Side-chain swaps in a minibinder against a bacterial phasin family protein

The target is a phasin family protein from bacteria.

Target sequence: MATKTTAKDTAAQMETFAADAQKTMTDTVEKMTKGFEEASSFGQENLDAMVKSGEIAAKVAEGFSTEVSTFTKKSFEEGVAAAKDMASSKTMTELFEKQSAFAQTMFDGWMKQATKINEMMVSSAKDVTAPMGERMTAAQSAMKSMTA

Starting binder sequence: MLEFFKKQKKAFKKALKLFQEILDERVEALIEEEGLDDEDVKEYMKEVWKLYPELLDLMFEAIVALPKDKEYYKYLKEKIKEIFKKLKKIAKKI

Predicted structure:
Amino acid sequence: MATKTTAKDTAAQMETFAADAQKTMTDTVEKMTKGFEEASSFGQENLDAMVKSGEIAAKVAEGFSTEVSTFTKKSFEEGVAAAKDMASSKTMTELFEKQSAFAQTMFDGWMKQATKINEMMVSSAKDVTAPMGERMTAAQSAMKSMTA
Amino acid sequence: MLEFFKKQKKAFKKALKLFQEILDERVEALIEEEGLDDEDVKEYMKEVWKLYPELLDLMFEAIVALPKDKEYYKYLKEKIKEIFKKLKKIAKKI
């Protein structure tokens, strides 16, 4: 009686042990697969951020080039107009006053352009680095999760 | 970014030479028309052609300085203002 019941209990325990070992093996394989997928996805996201930063940098360079070219063209056109105006001066006093006024106008325009370019540079630096900053935060969080 | 400002400065230097030619031609005509003292006008023009290239150099340097060194930028602005004061004084003397 006890021996027969004990034999059935032992067989059931062996089946439970084998099932637990198989489950442990399956769980381990699942953890390794998930870790590989997370590491691969993390690498992809870092690459995407670098590409996005590069695209933003290219647009910034184009915008800067356009702004400088537009200002240079406008300044040249204003200079031609001023030259014609000075050439029509009827007195030396009139000519020199026009020259002084134009020089002041050109300086004011140049300093305004310099300020605008500087503001564009500051704003663009934030936009270019933002995707990488987000990946830095994600990397720190991922490292903390892995070491915990 | 520095290369863009160098190219712009070079273009403005060419424009300054064109201004010099136009201004000198009109000044010569006015000297004859008004019977002015050629030596006084010549001295004025020498000062103008000394100050404009200096102004251009200071303006370019100020643009480069603005994001890097605010104290040097302020110093350059004061030097530029001094040049504009000189130009205004010369224009009033004539």

Every structure and outcome described here is a computed prediction, and none is an experimental measurement.

The first trial swaps the binder's phenylalanine 4 to isoleucine, phenylalanine 12 to tyrosine, leucine 36 to isoleucine and tyrosine 44 to phenylalanine. In the starting design, the parent for now, Phe4 touches target Phe64, Phe12 touches target Ser75 and Trp110, Leu36 touches target Met92, and Tyr44 has no steady partner. The predicted effect is neutral, and the parent stays. Binder Tyr12 hydrogen-bonds to target Ser75 but leaves Trp110, Ile4 moves to target Val68, and neither Ile36 nor Phe44 holds a contact. Gains and losses may cancel.

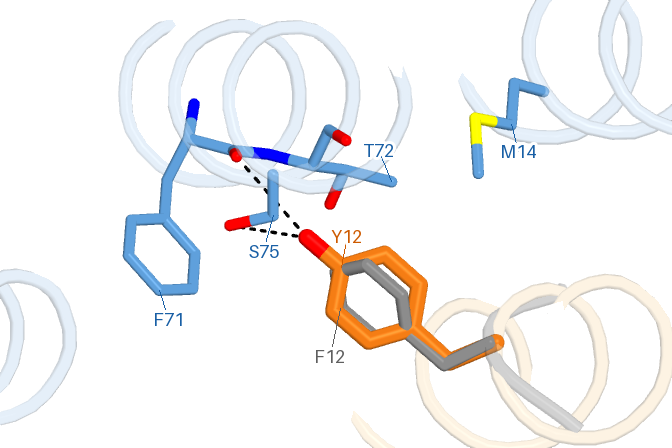
Phenylalanine 12 to tyrosine near target Met14, Phe71, Thr72 and Ser75, with the old side chain gray, the new one orange and target residues blue. The close-ups each come from a single predicted structure, whose polar contacts are dashed; only those that persist from model to model count as bonds in the text.

The second trial swaps isoleucine 31 to methionine in the binder's first helix, where Ile31 only grazes target Met92. Predicted binding is essentially unchanged, and the swap is dropped. The longer side chain does reach target Met92, but binder Ile94 loses its contact there, so the patch may simply have exchanged partners.

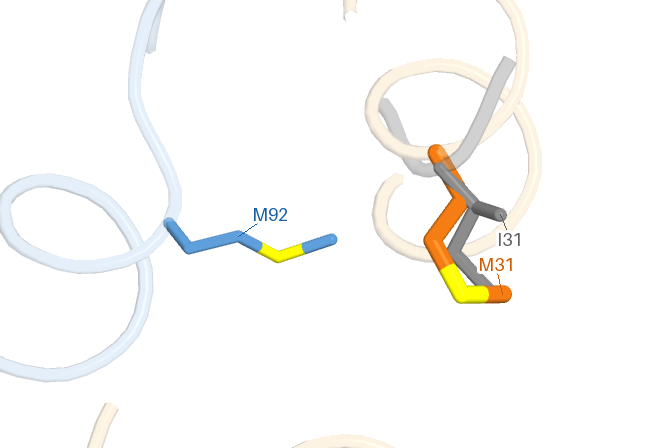
Isoleucine 31 to methionine beside target Met92.

The third trial swaps phenylalanine 4 to tyrosine, phenylalanine 5 to glycine, arginine 26 to methionine and valine 27 to alanine. Binder Phe4 meets target Phe64, and Phe5 brushes target Ile117. Binder Arg26 hydrogen-bonds to the target backbone at Ala87 and Ser89, while Val27 rests against target Met92 and Leu95. The variant is inferior by the score and is discarded. It has no reliable pose, so any cause is conjecture: methionine cannot replace arginine's hydrogen bonds, alanine covers less nonpolar surface, and glycine tends to loosen a helix.

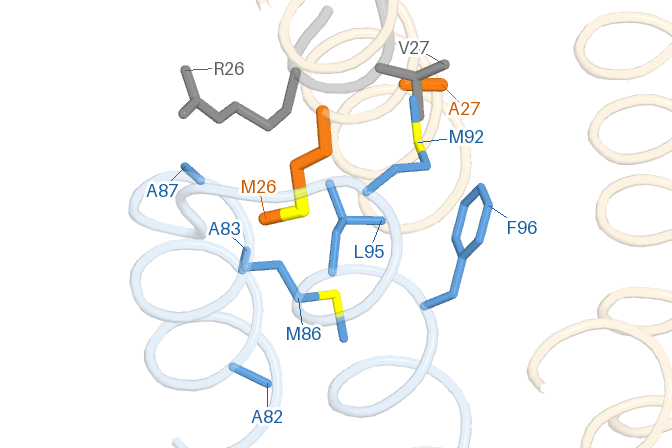
Arginine 26 to methionine and valine 27 to alanine, laid onto the parent's pose near target Met86, Ala87, Met92 and Leu95.

The fourth trial swaps phenylalanine 84 to leucine in the binder's third helix, where the ring lies against target Ala103, Gln104 and Phe107. This is predicted to boost binding greatly, and the variant becomes the parent. Leu84 keeps the same partners, so its contacts alone do not explain the gain. A smaller, still nonpolar side chain may let the helices seat better, which would fit the new contacts of binder Phe12 with target Thr72 and binder Met59 with target Met106.

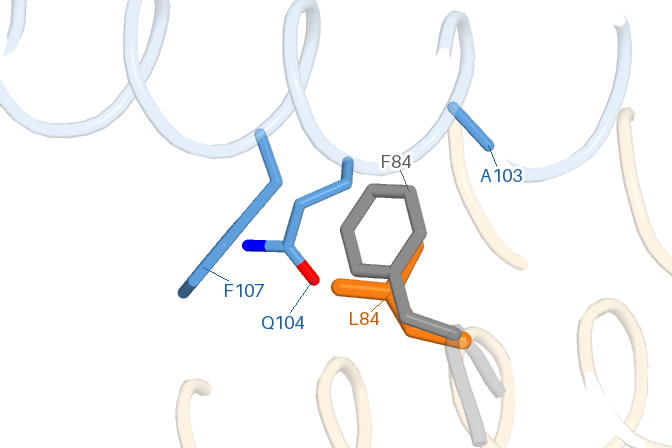
Phenylalanine 84 to leucine against target Ala103, Gln104 and Phe107.

The fifth trial swaps leucine 36 to arginine, tyrosine 44 to valine, leucine 55 to tyrosine and alanine 91 to valine. Binder Leu36 touches target Met92, Tyr44 now touches target Phe96, Leu55 skims target Ala103, and Ala91 meets target Phe96 and Glu97. The variant comes out ahead in the prediction, and all four swaps pass into the new parent. Binder Arg36, Val44 and Val91 keep their predecessors' partners, while Tyr55 hydrogen-bonds to the backbone of target Ala103 and lies against Met106. That added reach could help, as could valine's extra bulk at position 91, but no swap can be credited alone.

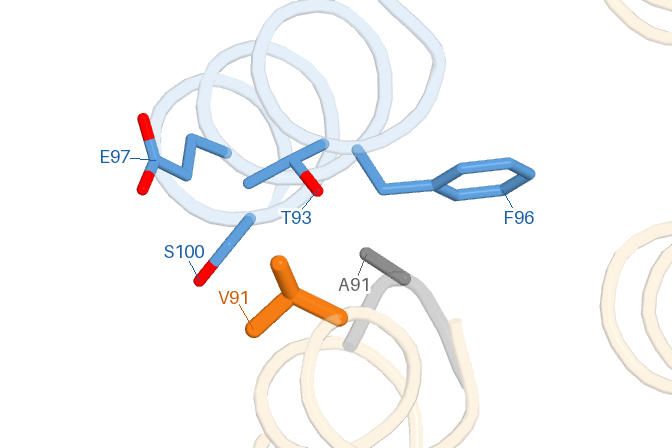
Alanine 91 to valine among target Thr93, Phe96, Glu97 and Ser100.

The sixth trial swaps glutamate 34 to methionine, tyrosine 52 to histidine, leucine 56 to phenylalanine and methionine 59 to valine. Binder Glu34 hydrogen-bonds to the backbone of target Met92, and Tyr52 to target Gln99. Binder Leu56 and Met59 both touch target Met106 and Trp110, with Met59 also reaching Phe107. The predicted effect is strongly negative, and the parent stands. No dependable pose emerges. The swaps plausibly disturb both hydrogen bonds while reshaping the nonpolar face of the binder's second helix, though their shares cannot be separated.

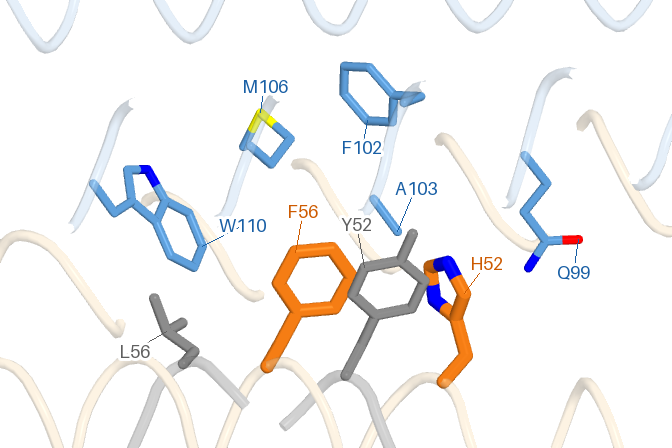
Tyrosine 52 to histidine and leucine 56 to phenylalanine near target Gln99, Phe102, Met106 and Trp110.

The seventh trial swaps valine 44 to leucine and isoleucine 94 to valine. Both old residues touch target Phe96, and Ile94, at the binder's end, also touches target Met92. The variant is level with the parent by the score and is not kept. Those contacts survive, and Val94 adds target Thr93. This patch seems to tolerate small changes in aliphatic size.

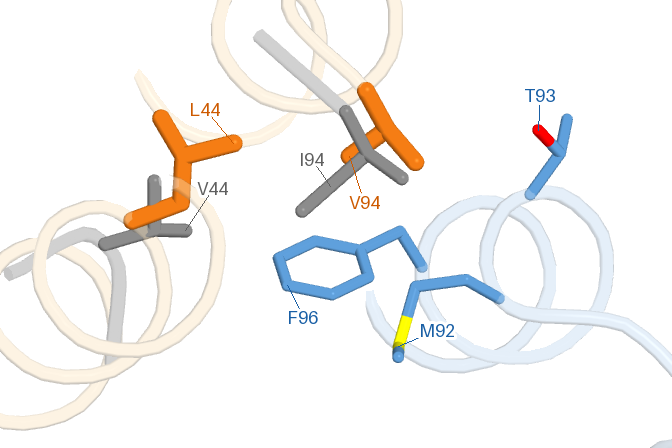
Isoleucine 94 to valine and valine 44 to leucine around target Met92, Thr93 and Phe96.

The eighth trial swaps phenylalanine 4 to aspartate, near the start of the binder's first helix, where the ring now leans on target Phe17. The prediction puts the variant neither ahead nor behind, so the parent remains. Asp4 hydrogen-bonds to target Ser65 and lies by Phe64 and Val68. Since a small charged residue serves as well as a ring, this position probably contributes little.

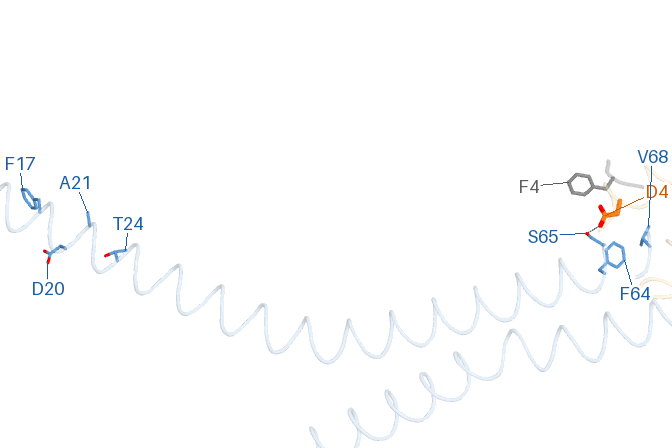
Phenylalanine 4 to aspartate with target Phe17, Phe64, Ser65 and Val68 nearby.

The ninth trial swaps alanine 11 to serine and isoleucine 80 to tyrosine. Binder Ala11 lightly touches target Thr10 and Phe76, and Ile80 sits against target Phe107. Predicted binding is much weaker, and both swaps are dropped. The model cannot place this binder with confidence. Tyrosine may be too bulky beside target Phe107, although serine, which is more polar and less helix-favoring than alanine, may also contribute.

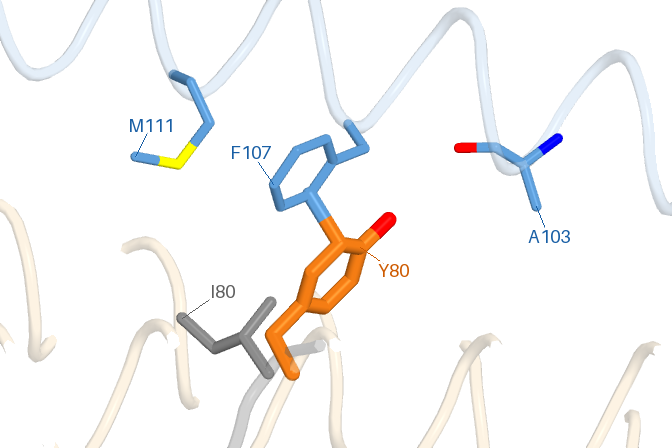
Isoleucine 80 to tyrosine near target Ala103, Phe107 and Met111.

The tenth trial swaps leucine 30 to threonine, leucine 56 to glutamate, proline 67 to glutamate and isoleucine 90 to valine. Binder Leu30 covers target Thr91, Met92 and Leu95, and Leu56 meets target Met106 and Trp110. Binder Pro67 touches target Met121, and Ile90 touches target Phe96. Together the swaps are predicted to diminish binding sharply, and none is kept. With no trustworthy pose, the reason is uncertain, but a charge at position 56 and a short polar residue at position 30 would both suit their largely nonpolar surroundings poorly.

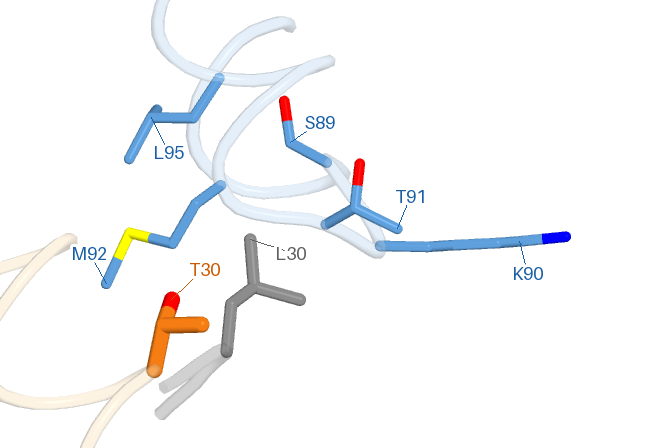
Leucine 30 to threonine beside target Thr91, Met92 and Leu95.

The eleventh trial swaps phenylalanine 12 to leucine and phenylalanine 60 to methionine. Both binder rings touch target Trp110, and Phe12 also meets target Thr72, Ser75 and Phe76. The variant is superior by the score and becomes the parent. Binder Leu12 retains target Thr72 and Trp110, Met60 retains Trp110, and binder Gln8 gains target Thr72. Replacing rigid rings with slimmer side chains may ease crowding around the tryptophan, though neither swap is tested alone.

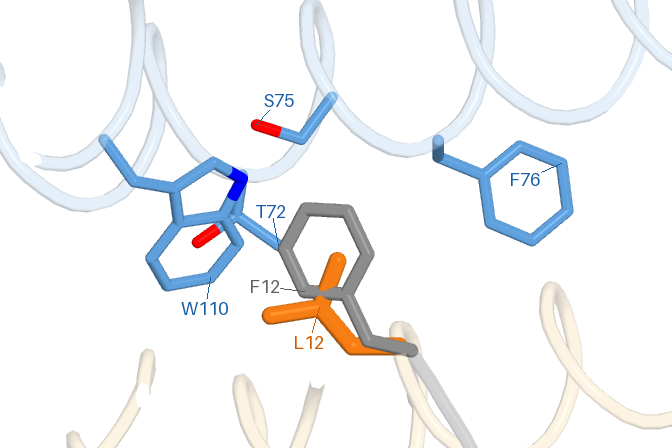
Phenylalanine 12 to leucine among target Thr72, Ser75, Phe76 and Trp110.

The twelfth trial swaps methionine 1 to serine, leucine 12 to glycine, leucine 56 to isoleucine and isoleucine 94 to valine. Binder Met1 touches target Phe64, and Leu12 touches target Thr72 and Trp110. Binder Leu56 meets target Met106 and Trp110, while Ile94 meets target Met92 and Phe96. Predicted binding is about the same, and the parent is retained. Val94 keeps its partners, but Ser1, Gly12 and Ile56 make little or no contact, and binder Ala11 settles against target Phe76. The contacts do not explain why these losses cost so little, but leucine appears dispensable at both 12 and 56.

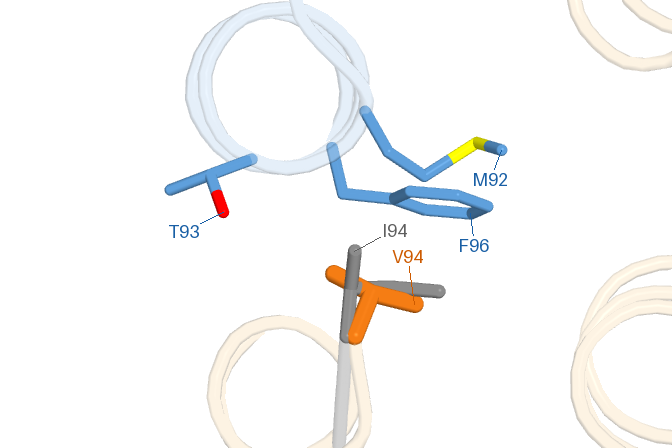
Isoleucine 94 to valine next to target Met92, Thr93 and Phe96.

The thirteenth trial swaps leucine 66 to phenylalanine and leucine 87 to methionine. Binder Leu66, in a loop, touches target Asn118, while Leu87 rests on target Ala103 and hydrogen-bonds through its backbone to target Gln99. The variant comes out far behind in the prediction and is set aside. The pose shifts: Phe66 spreads over target Ala114, Thr115 and Asn118, but Met87 barely reaches its old partners, and binder Lys88 loses a hydrogen bond to target Gln104. Added contact in the loop may come at the expense of the third helix's seating.

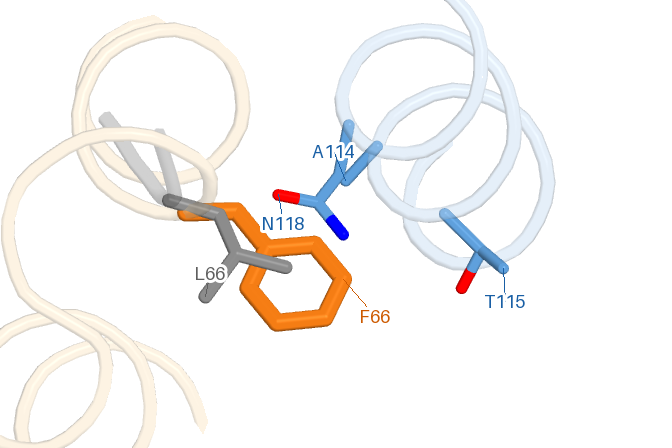
Leucine 66 to phenylalanine against target Ala114, Thr115 and Asn118.

The fourteenth trial swaps tyrosine 73 to phenylalanine in the binder's third helix, where Tyr73 touches target Ala114. The predicted effect is negligible, leaving the parent in place. Phe73 makes the same contact, suggesting that the hydroxyl adds little.

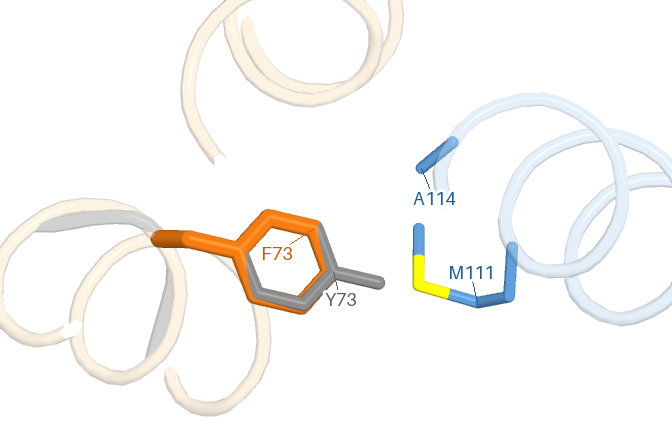
Tyrosine 73 to phenylalanine near target Met111 and Ala114.

The fifteenth trial swaps phenylalanine 4 to aspartate and isoleucine 94 to valine. Binder Phe4 now lies along target Ser65, Val68 and Ser69, and Ile94 touches target Met92 and Phe96. The two designs are comparable by the score, and the parent stays. Asp4 again hydrogen-bonds to target Ser65 and Val94 keeps both partners, so both ends of the binder look permissive.

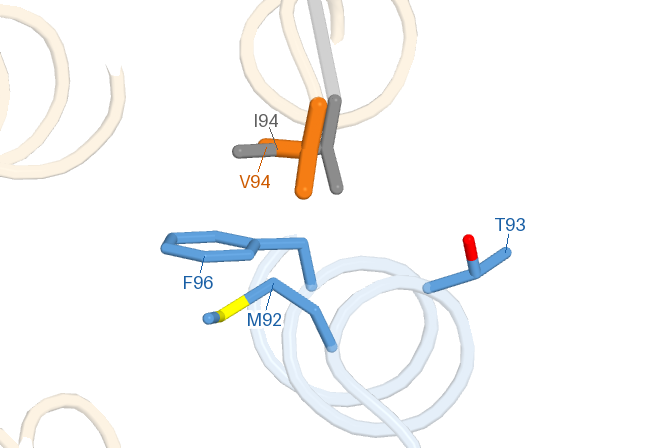
Isoleucine 94 to valine by target Met92, Thr93 and Phe96.

The best design is therefore the product of the eleventh trial, carrying Leu12, Arg36, Val44, Tyr55, Met60, Leu84 and Val91. Its modelled interface is confident, and its predicted binding is far stronger than that of the starting design.

Final binder sequence: MLEFFKKQKKALKKALKLFQEILDERVEALIEEEGRDDEDVKEVMKEVWKLYPEYLDLMMEAIVALPKDKEYYKYLKEKIKEILKKLKKIVKKI

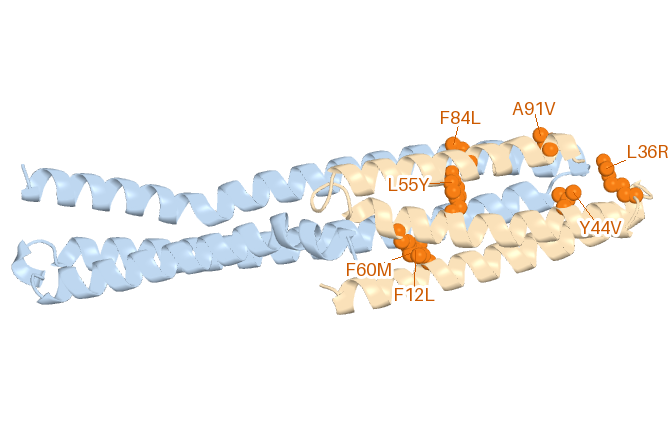
The final complex, with the target pale blue, the binder pale orange and side chains that differ from the start shown as orange spheres.

The predictions favor a largely nonpolar binder face with side chains of moderate size. The clearest preference is leucine over phenylalanine at binder position 84, against target Ala103, Gln104 and Phe107. Around target Trp110, they favor binder Leu12 and Met60 as a pair over two rings, with Met59 alongside. Target Met92, Leu95 and Phe96 are covered by aliphatic residues, including binder Val27, Leu30, Ile90 and Val91. In the model, hydrogen bonds from binder Arg26, Glu34 and Tyr55 to the target backbone, and from Tyr52 and Lys88 to target Gln99 and Gln104, complete the interface, while binder positions 4, 31, 73 and 94 tolerate the alternatives that leave predicted binding unchanged above.

The predictions disfavor variants that put a ring at binder position 56, 66 or 80, bring charge or polarity to 56 or 30, or replace Arg26, Glu34 or Tyr52. Each of these warnings comes from swaps made in combination, so none is established for a single residue.